# Fitting an antibody to a zinc ribbon protein

This site poses a problem of mixed chemistry: a binder must cover exposed leucines, valines and prolines while satisfying neighbouring serines and charged side chains. It belongs to a ChsH2 rubredoxin-like zinc ribbon domain-containing protein from Metallosphaera, and the sequence may represent one domain of it.

Target: MESFREGKVPYLHCLNCKRNFFYPRDRCPNCHSSSLEVRVSSGKGKVFSVTEFQGKVYAIIEMEEGFRLYANVLDKVEIGEEVIAVKGDGRPNFKRVSKP

Starting antibody Fv: VH: EVQLQQSGPELVQPGASVKISCKTSGYSFTLYKMHWVKQSHGKSLEWIGGIIVVFDFTSYKQSFKDKATLTVDKSSSTAYMELNSLTSEDSAVYYCATGRRAYWGQGTLVTVSA VL: DILLTQSPAILSVSPGERVSFSCRASQSVESNLHWFQQRINGSPRLLIEYASKSLSGIPSRFSGSGSGTDFTLTINSVESEDIADYYCQQSMSSAYTFGSGTKLEIK

Folding the sequences together gives this model.
């Protein structure tokens, strides 16, 4: 997806119940309204769960906007750590927010 | 300024196909759903379908699933609708619309003649 | 599909009068109901979204109300430029539908 190459995380906002979700649908998964609009996330999130497989880090990220997505993480992270979306390979990629 | 510029009128024979273009400018093309709407002469508006551009996700009214095909070219910010197997019942003005229905093209007249 | 029934088919009023357009849905659309104006030879123009929210640039004489199945578009004081067809449209279901329209005529 071209948005992910640019480090952008598009999502769907339900204009009926105000909930946000990531995976594309023609109806809100909560209220079933089709009144949806695309928005672009701030890119900020927190690690909700993390898995390492063959030396790569994968995580469920809970975004500031209140939706979750599966993503690659370029750093080793723990649950609850802050992460930010970065440019990548057409998939969602995140890195740990830099600390001194 | 937002603009949706549709391709010109089409006069076609029954059984043919037509592809209508909707070239857009002045807004973020990928952030909105593009809708297509039919209006037969002197009649109400009928929603055909739409595409959530950033996700390339299409949905159609059931009666148009075998009639219309919606596509986009993100590099040119252009949406397309192809209508196949045309009959006289397909003669209408066709609109593209986006921006939560706030922006409409000028319409494309399709006339199917014997 | 959700059927939208507009009544009456034709409204004929004098300039300055208050006029109301009715739209009824065959099932609840909550507030997912929108109103359009279409002048002769023109494209549809969105007036009101989500039952009652006016778009920027729409004259304040236009207002919308209702929820669920019964909706009203109101023009407080009709002007000659308001001669047009008016349509409601729902976005509750994935198959959007329009009403049959109400034609506004000015005496």
């Amino acid at each position: 997806m071209e948005s992910f190459r640019e480090g952008k995380v598009p999502y769907l906002h339900c204009l009926n119940c105000k909930r946000n979700f990531f995976y594309p649908r023609d109806r809100c998964p909560n209220c079933h309204s089709s009144s949806l609009e695309v928005r672009v996330s701030s890119g900020k999130g927190k690690v909700f769960s993390v898995t390492e497989f063959q030396g790569k880090v994968y995580a469920i990220i809970e975004m500031e906007e209140g939706f979750r997505l599966y993503a690659n993480v370029l750093d080793k992270v723990e649950i609850g750590e802050e992460v930010i979306a970065v440019k990548g390979d057409g998939r969602p990629n995140f890195k740990r927010v830099s600390k001194p | 300024e937002v603009q949706l510029q549709q391709s010109g009128p089409e006069l076609v024979q029954p059984g043919a196909s037509v592809k209508i273009s909707c070239k857009t400018s002045g807004y973020s093309f990928t952030l909105y759903k593009m809708h297509w709407v039919k209006q037969s002469h002197g009649k109400s508006l009928e929603w055909i379908g739409g595409i959530i551009v950033v996700f390339d996700f299409t949905s159609y009214k059931q009666s148009f699933k075998d009639k219309a095909t919606l596509t986009v070219d993100k590099s040119s910010s252009t949406a397309y609708m192809e209508l196949n197997s045309l009959t006289s019942e397909d003669s209408a003005v066709y609109y593209c619309a986006t921006g939560r229905r706030a922006y409409w093209g000028q319409g494309t007249l399709v006339t199917v003649s014997a | 599909d959700i059927l939208l029934t507009q009544s009456p088919a034709i409204l004929s009023v004098s300039p300055g009068e208050r006029v109301s357009f009715s739209c009824r849905a065959s099932q609840s659309v909550e507030s997912n109901l929108h109103w359009f104006q279409q002048r002769i030879n023109g494209s549809p123009r969105l007036l009101i979204e989500y039952a009652s929210k006016s778009l920027s640039g729409i004259p304040s004489r236009f207002s919308g109300s209702g929820s669920g199945t019964d909706f009203t578009l109101t023009i407080n004081s009709v002007e000659s430029e308001d001669i047009a067809d008016y349509y409601c449209q729902q976005s509750m279901s994935s198959a959007y539908t329009f009403g049959s329209g109400t034609k506004l005529e000015i005496k």

Heavy- and light-chain residues carry the prefixes H: and L:, and unprefixed residues belong to the target. Numbering runs sequentially along each chain. Each round modifies the running best, initially the starting Fv, and is compared with it. However plausible, all structures and binding effects here are computed, not measured.

## Round 1

L:Ser93→Ala leaves predicted affinity essentially unchanged. This CDR-L3 residue hydrogen-bonds to Ser34 through its backbone, which alanine does too, so the hydroxyl appears dispensable. The swap is not kept.

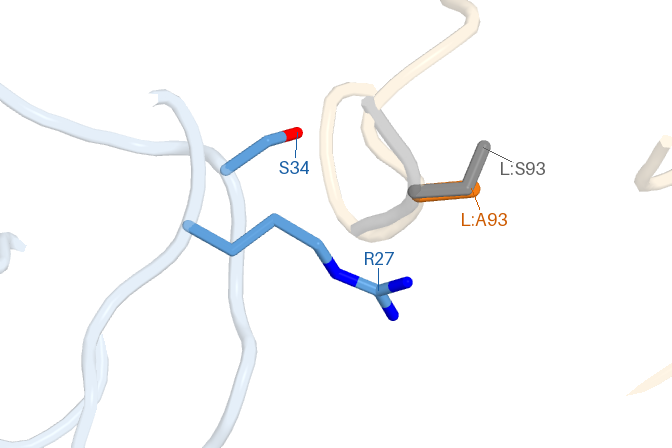
L:Ser93→Ala near Arg27 and Ser34, with the old side chain gray, the new one orange and target residues blue. Here and below, any dashes link polar atoms that lie close in one sampled model; only those that persist from model to model count as bonds in the text.

## Round 2

With H:Phe55→Leu, H:Arg100→Tyr and L:Tyr96→Ser, predicted affinity is lower. In the running best, H:Phe55 of CDR-H2 covers Met1, Pro10, Leu12 and Pro24, H:Arg100 of CDR-H3 forms a salt bridge with Glu37, and L:Tyr96 of CDR-L3 hydrogen-bonds to the Ser34 backbone. The variant cannot be placed reliably, but lost nonpolar area, charge and reach could each contribute.

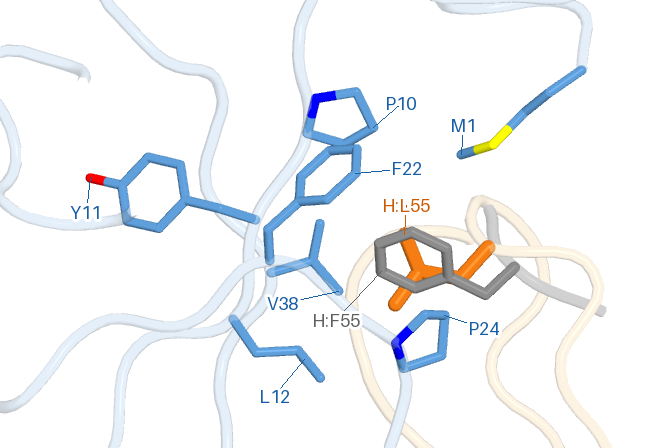
H:Phe55→Leu among Met1, Pro10, Leu12 and Pro24.

## Round 3

H:Ser59→Lys, L:Ser91→Gln and L:Ser94→Tyr have a strongly negative predicted effect. H:Ser59 in CDR-H2 touches Asp26, while in CDR-L3, L:Ser91 hydrogen-bonds to Ser34 and Ser35 and L:Ser94 lies against Asp26 and Arg27. The replacements are all much larger and may crowd this target loop, although no dependable model of the complex shows it.

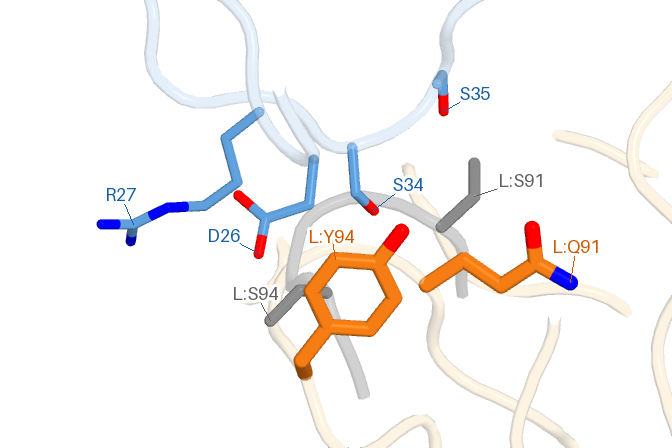
L:Ser91→Gln and L:Ser94→Tyr beside Asp26, Arg27, Ser34 and Ser35.

## Round 4

The variant carrying H:Arg100→Tyr, L:Glu30→Asp and L:Asn32→Tyr is expected to be a much weaker binder. Both original CDR-L1 residues hydrogen-bond to Asn16, and L:Asn32 also to Ser35. A shorter acid and a bulky ring could disturb this network, while the Glu37 salt bridge loses its cation. The new binding mode is unresolved.

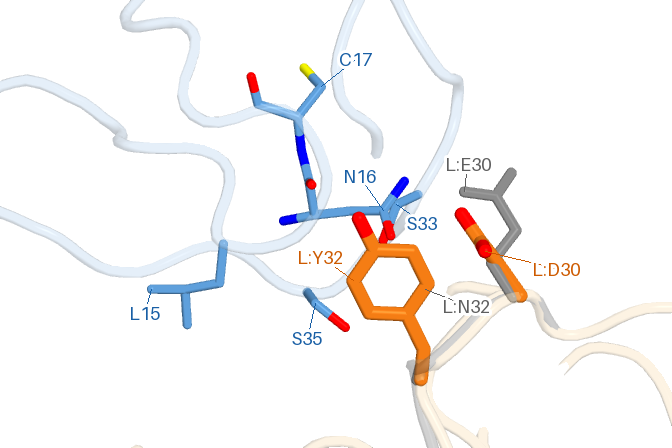
L:Asn32→Tyr and L:Glu30→Asp near Asn16 and Ser35, with the variant laid onto the earlier design's pose.

## Round 5

Predicted affinity is far lower after H:Val54→Phe, H:Phe57→Asp and L:Ser93→Asn. In CDR-H2, H:Val54 fits against Pro10 and Val38, and H:Phe57 lies along Pro24, Arg25 and Asp26. With the new placement uncertain, one can only infer that phenylalanine may be too large for the valine's site, or that aspartate gives up nonpolar contact and repels Asp26.

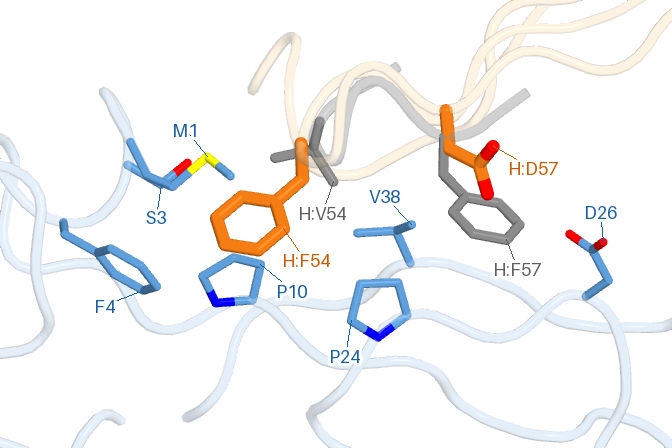
H:Val54→Phe and H:Phe57→Asp near Pro10, Pro24, Asp26 and Val38.

## Round 6

H:Gly99→Asn has a neutral predicted effect. Neither glycine nor asparagine makes a persistent target contact from this CDR-H3 position here, so the added amide seems merely tolerated. The starting design remains the running best.

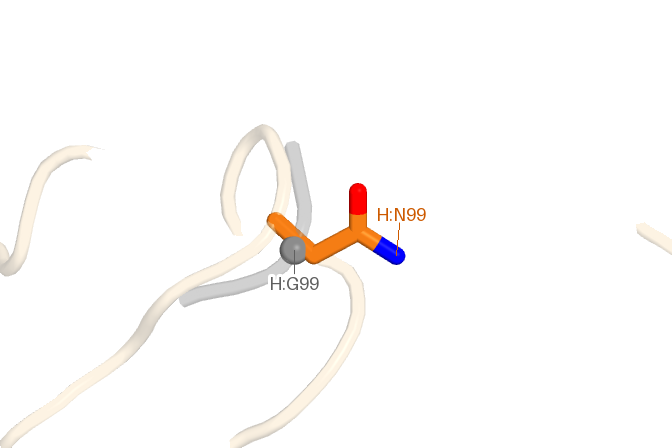
H:Gly99→Asn, with no target residue close enough to be drawn.

## Round 7

Combining H:Phe55→Leu, L:Asn32→Arg and L:Tyr50→Thr gives a much lower predicted affinity and no trustworthy bound arrangement. L:Tyr50 in CDR-L2 rests against Leu15 and Ser35, so both chains give up a contacting ring. Arginine may also be too long to reproduce the hydrogen bonds of L:Asn32.

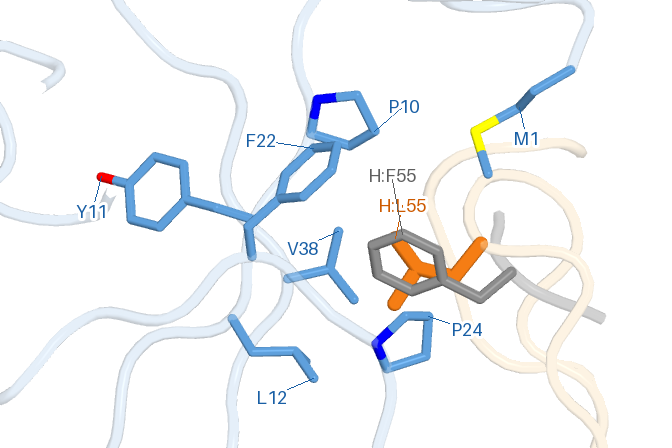
H:Phe55→Leu with Met1, Pro10, Leu12 and Pro24 around it.

## Round 8

H:Ile52→Thr, L:Ser93→Leu and L:Tyr96→Leu yield what is expected to be a weaker binder. H:Ile52 in CDR-H2 meets Leu12, a partner less suited to polar threonine, and a leucine side chain cannot replace the hydrogen bond from L:Tyr96 to Ser34. Both explanations are tentative, since the variant's position is poorly defined.

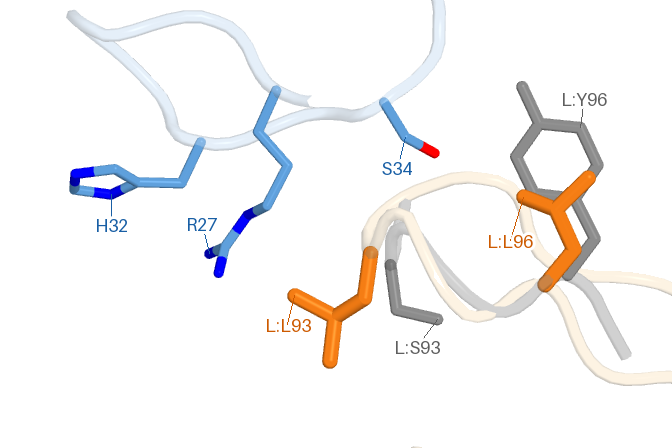
L:Ser93→Leu and L:Tyr96→Leu near Arg27, His32 and Ser34.

## Round 9

With L:Ser91→Thr, L:Ser94→Ile and L:Tyr96→Arg, predicted affinity is far higher. Threonine retains the side-chain hydrogen bond to Ser35 and the backbone pairing with Ser34 and Ser35. Isoleucine stays against Asp26 and Arg27 and adds a backbone hydrogen bond to Ser34, while L:Met92 loses its own. Arginine, a long donor, takes over tyrosine's bond to the Ser34 backbone.

The branched side chains may stiffen CDR-L3 and fill space better, but no single swap can be credited. All three enter the running best.

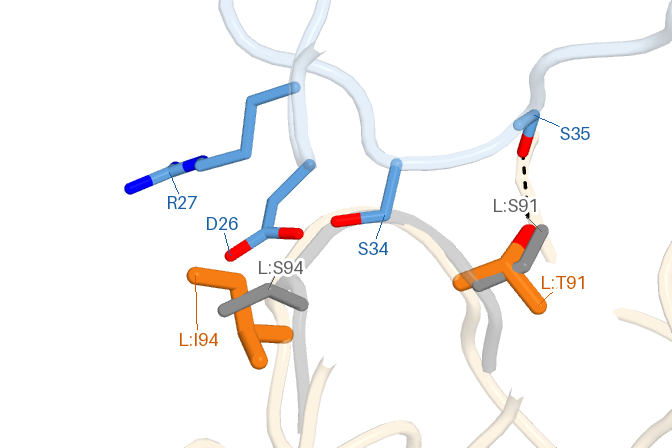
L:Ser91→Thr and L:Ser94→Ile beside Asp26, Arg27, Ser34 and Ser35.

## Round 10

The predicted effect of H:Phe57→Met, H:Arg100→Ser and L:Ser93→Arg is strongly negative. Methionine keeps the contacts with Pro24, Arg25 and Asp26, and L:Arg93 keeps the backbone bond to Ser34. H:Ser100, however, reaches neither Glu37 nor Leu15, both of which arginine contacted. H:Ile52 also leaves Leu12, and the CDR-L3 bonds to Ser34 rearrange. The missing salt bridge is a plausible cause, though not an isolated one.

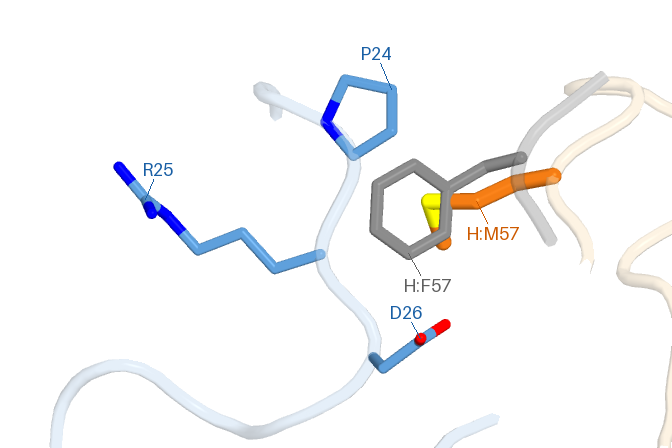
H:Phe57→Met against Pro24, Arg25 and Asp26.

## Round 11

After H:Leu31→Phe, L:Asn32→Val and L:Ser93→Val, the design is expected to be a far weaker binder. In the running best, H:Leu31 of CDR-H1 touches Val40, and L:Asn32 hydrogen-bonds to Asn16, Ser33 and Ser35. Valine has no polar side-chain group to do likewise, which may matter, but the model leaves the new contacts undetermined.

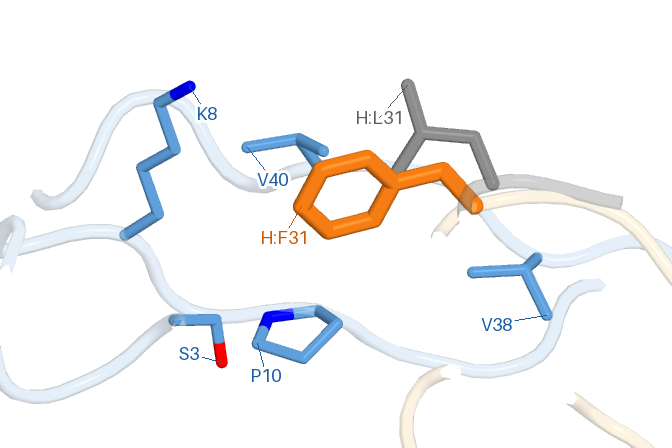
H:Leu31→Phe near Pro10, Val38 and Val40.

## Round 12

L:Ser31→Lys makes no appreciable difference to predicted affinity. Although its CDR-L1 neighbours engage Asn16, this position has no lasting target contact with either side chain, and the new charge apparently finds no partner. The running best is unchanged.

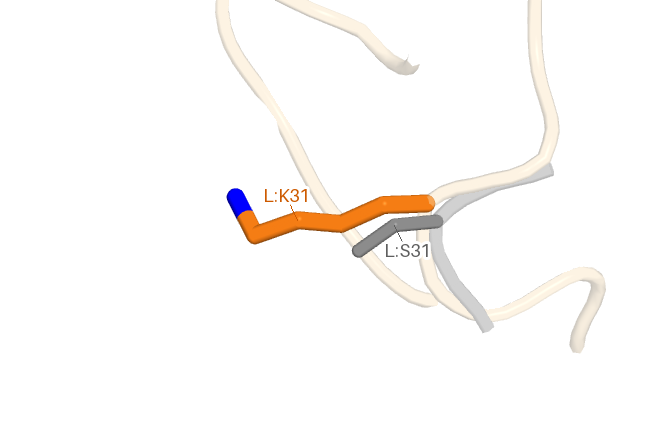
L:Ser31→Lys, with no target residue near enough to be shown.

## Round 13

Predicted affinity is lower with H:Ile52→Tyr, L:Tyr50→Ser and L:Thr91→Val. H:Tyr52 reaches Val38 as well as Leu12, but L:Ser50 loses the ring's contacts with Leu15 and Ser35. Valine, shaped like threonine without the hydroxyl, touches Ser35 but no longer hydrogen-bonds to it. L:Asn32 also loses its bond to Ser35, and L:Ile94 its bond to Ser34. These light-chain losses probably outweigh the added heavy-chain contact.

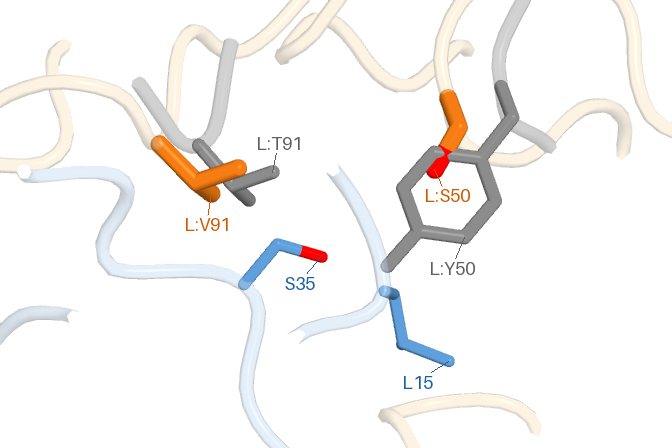
L:Thr91→Val and L:Tyr50→Ser beside Leu15 and Ser35.

## Round 14

Together, H:Phe57→Tyr, H:Gly99→Asn and L:Tyr50→Phe have a positive predicted effect. Both rings keep their partners: Pro24, Arg25 and Asp26 for H:Tyr57, and Leu15 and Ser35 for L:Phe50. H:Asn99 again lacks a stable contact, while the L:Met92 backbone gains a hydrogen bond to Arg27. A hydroxyl may suit the charged loop better than the surroundings of Leu15, but the contacts do not clearly explain the gain. All three swaps are carried forward.

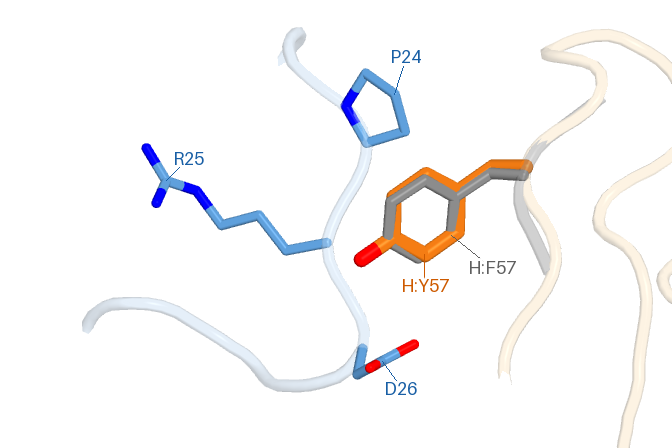
H:Phe57→Tyr against Pro24, Arg25 and Asp26.

## Round 15

H:Lys33→Leu is expected to give a stronger binder. The CDR-H1 lysine has no consistent target contact, whereas leucine just grazes Leu36, Glu37 and Val38. Meanwhile H:Ser59 still touches Asp26 but loses its hydrogen bond there, and the bond from L:Met92 to Arg27 disappears. Such faint new contact explains little; the benefit may come from removing an unpaired charge beside a partly nonpolar strand. The swap is kept.

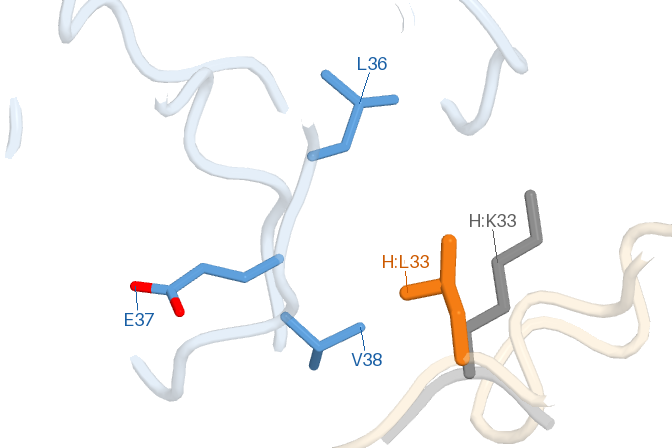
H:Lys33→Leu near Leu36, Glu37 and Val38.

## What the target asks of a binder

The best design overall combines the swaps of rounds 9, 14 and 15. Its predicted affinity is far higher than that of the starting Fv, and its interface is modelled with confidence.

Final design: VH: EVQLQQSGPELVQPGASVKISCKTSGYSFTLYLMHWVKQSHGKSLEWIGGIIVVFDYTSYKQSFKDKATLTVDKSSSTAYMELNSLTSEDSAVYYCATNRRAYWGQGTLVTVSA VL: DILLTQSPAILSVSPGERVSFSCRASQSVESNLHWFQQRINGSPRLLIEFASKSLSGIPSRFSGSGSGTDFTLTINSVESEDIADYYCQQTMSIARTFGSGTKLEIK

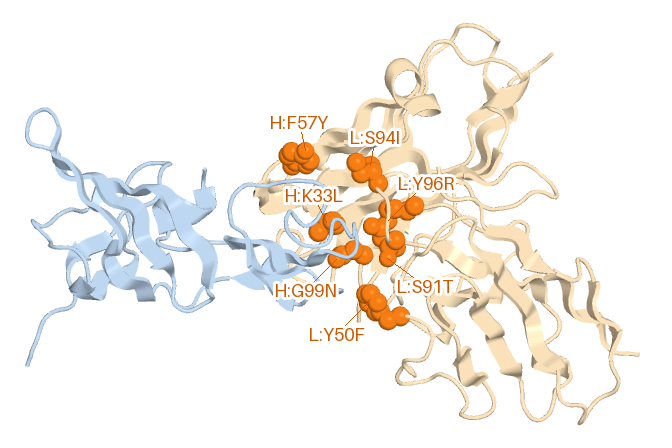
The final complex, with the target pale blue, the binder pale orange and side chains that differ from the start as orange spheres.

Over Pro10, Leu12, Pro24 and Val38, the predictions favor the nonpolar set H:Ile52, H:Val54 and H:Phe55, with H:Tyr57 along the adjoining loop. They favor a ring at L:50 against Leu15, and leucine over lysine at H:33, the only gain traced to a single swap.

The polar segment from Ser33 to Ser35 is best served by the CDR-L3 backbone, a small hydroxyl-bearing residue at L:91 and a long donor at L:96, with isoleucine at L:94 against Asp26 and Arg27. L:Glu30 and L:Asn32 satisfy Asn16, and H:Arg100 pairs with Glu37. In the final model H:Asn99 also hydrogen-bonds to the Leu36 backbone, while L:Lys53 sits near the like charge of Lys18, an untested possible liability.

The predictions disfavor designs that give up the rings at H:55, H:57 or L:50, replace L:Asn32 or H:Arg100, or put glutamine or valine at L:91. Because these swaps always come in combination, the cost of each remains an inference.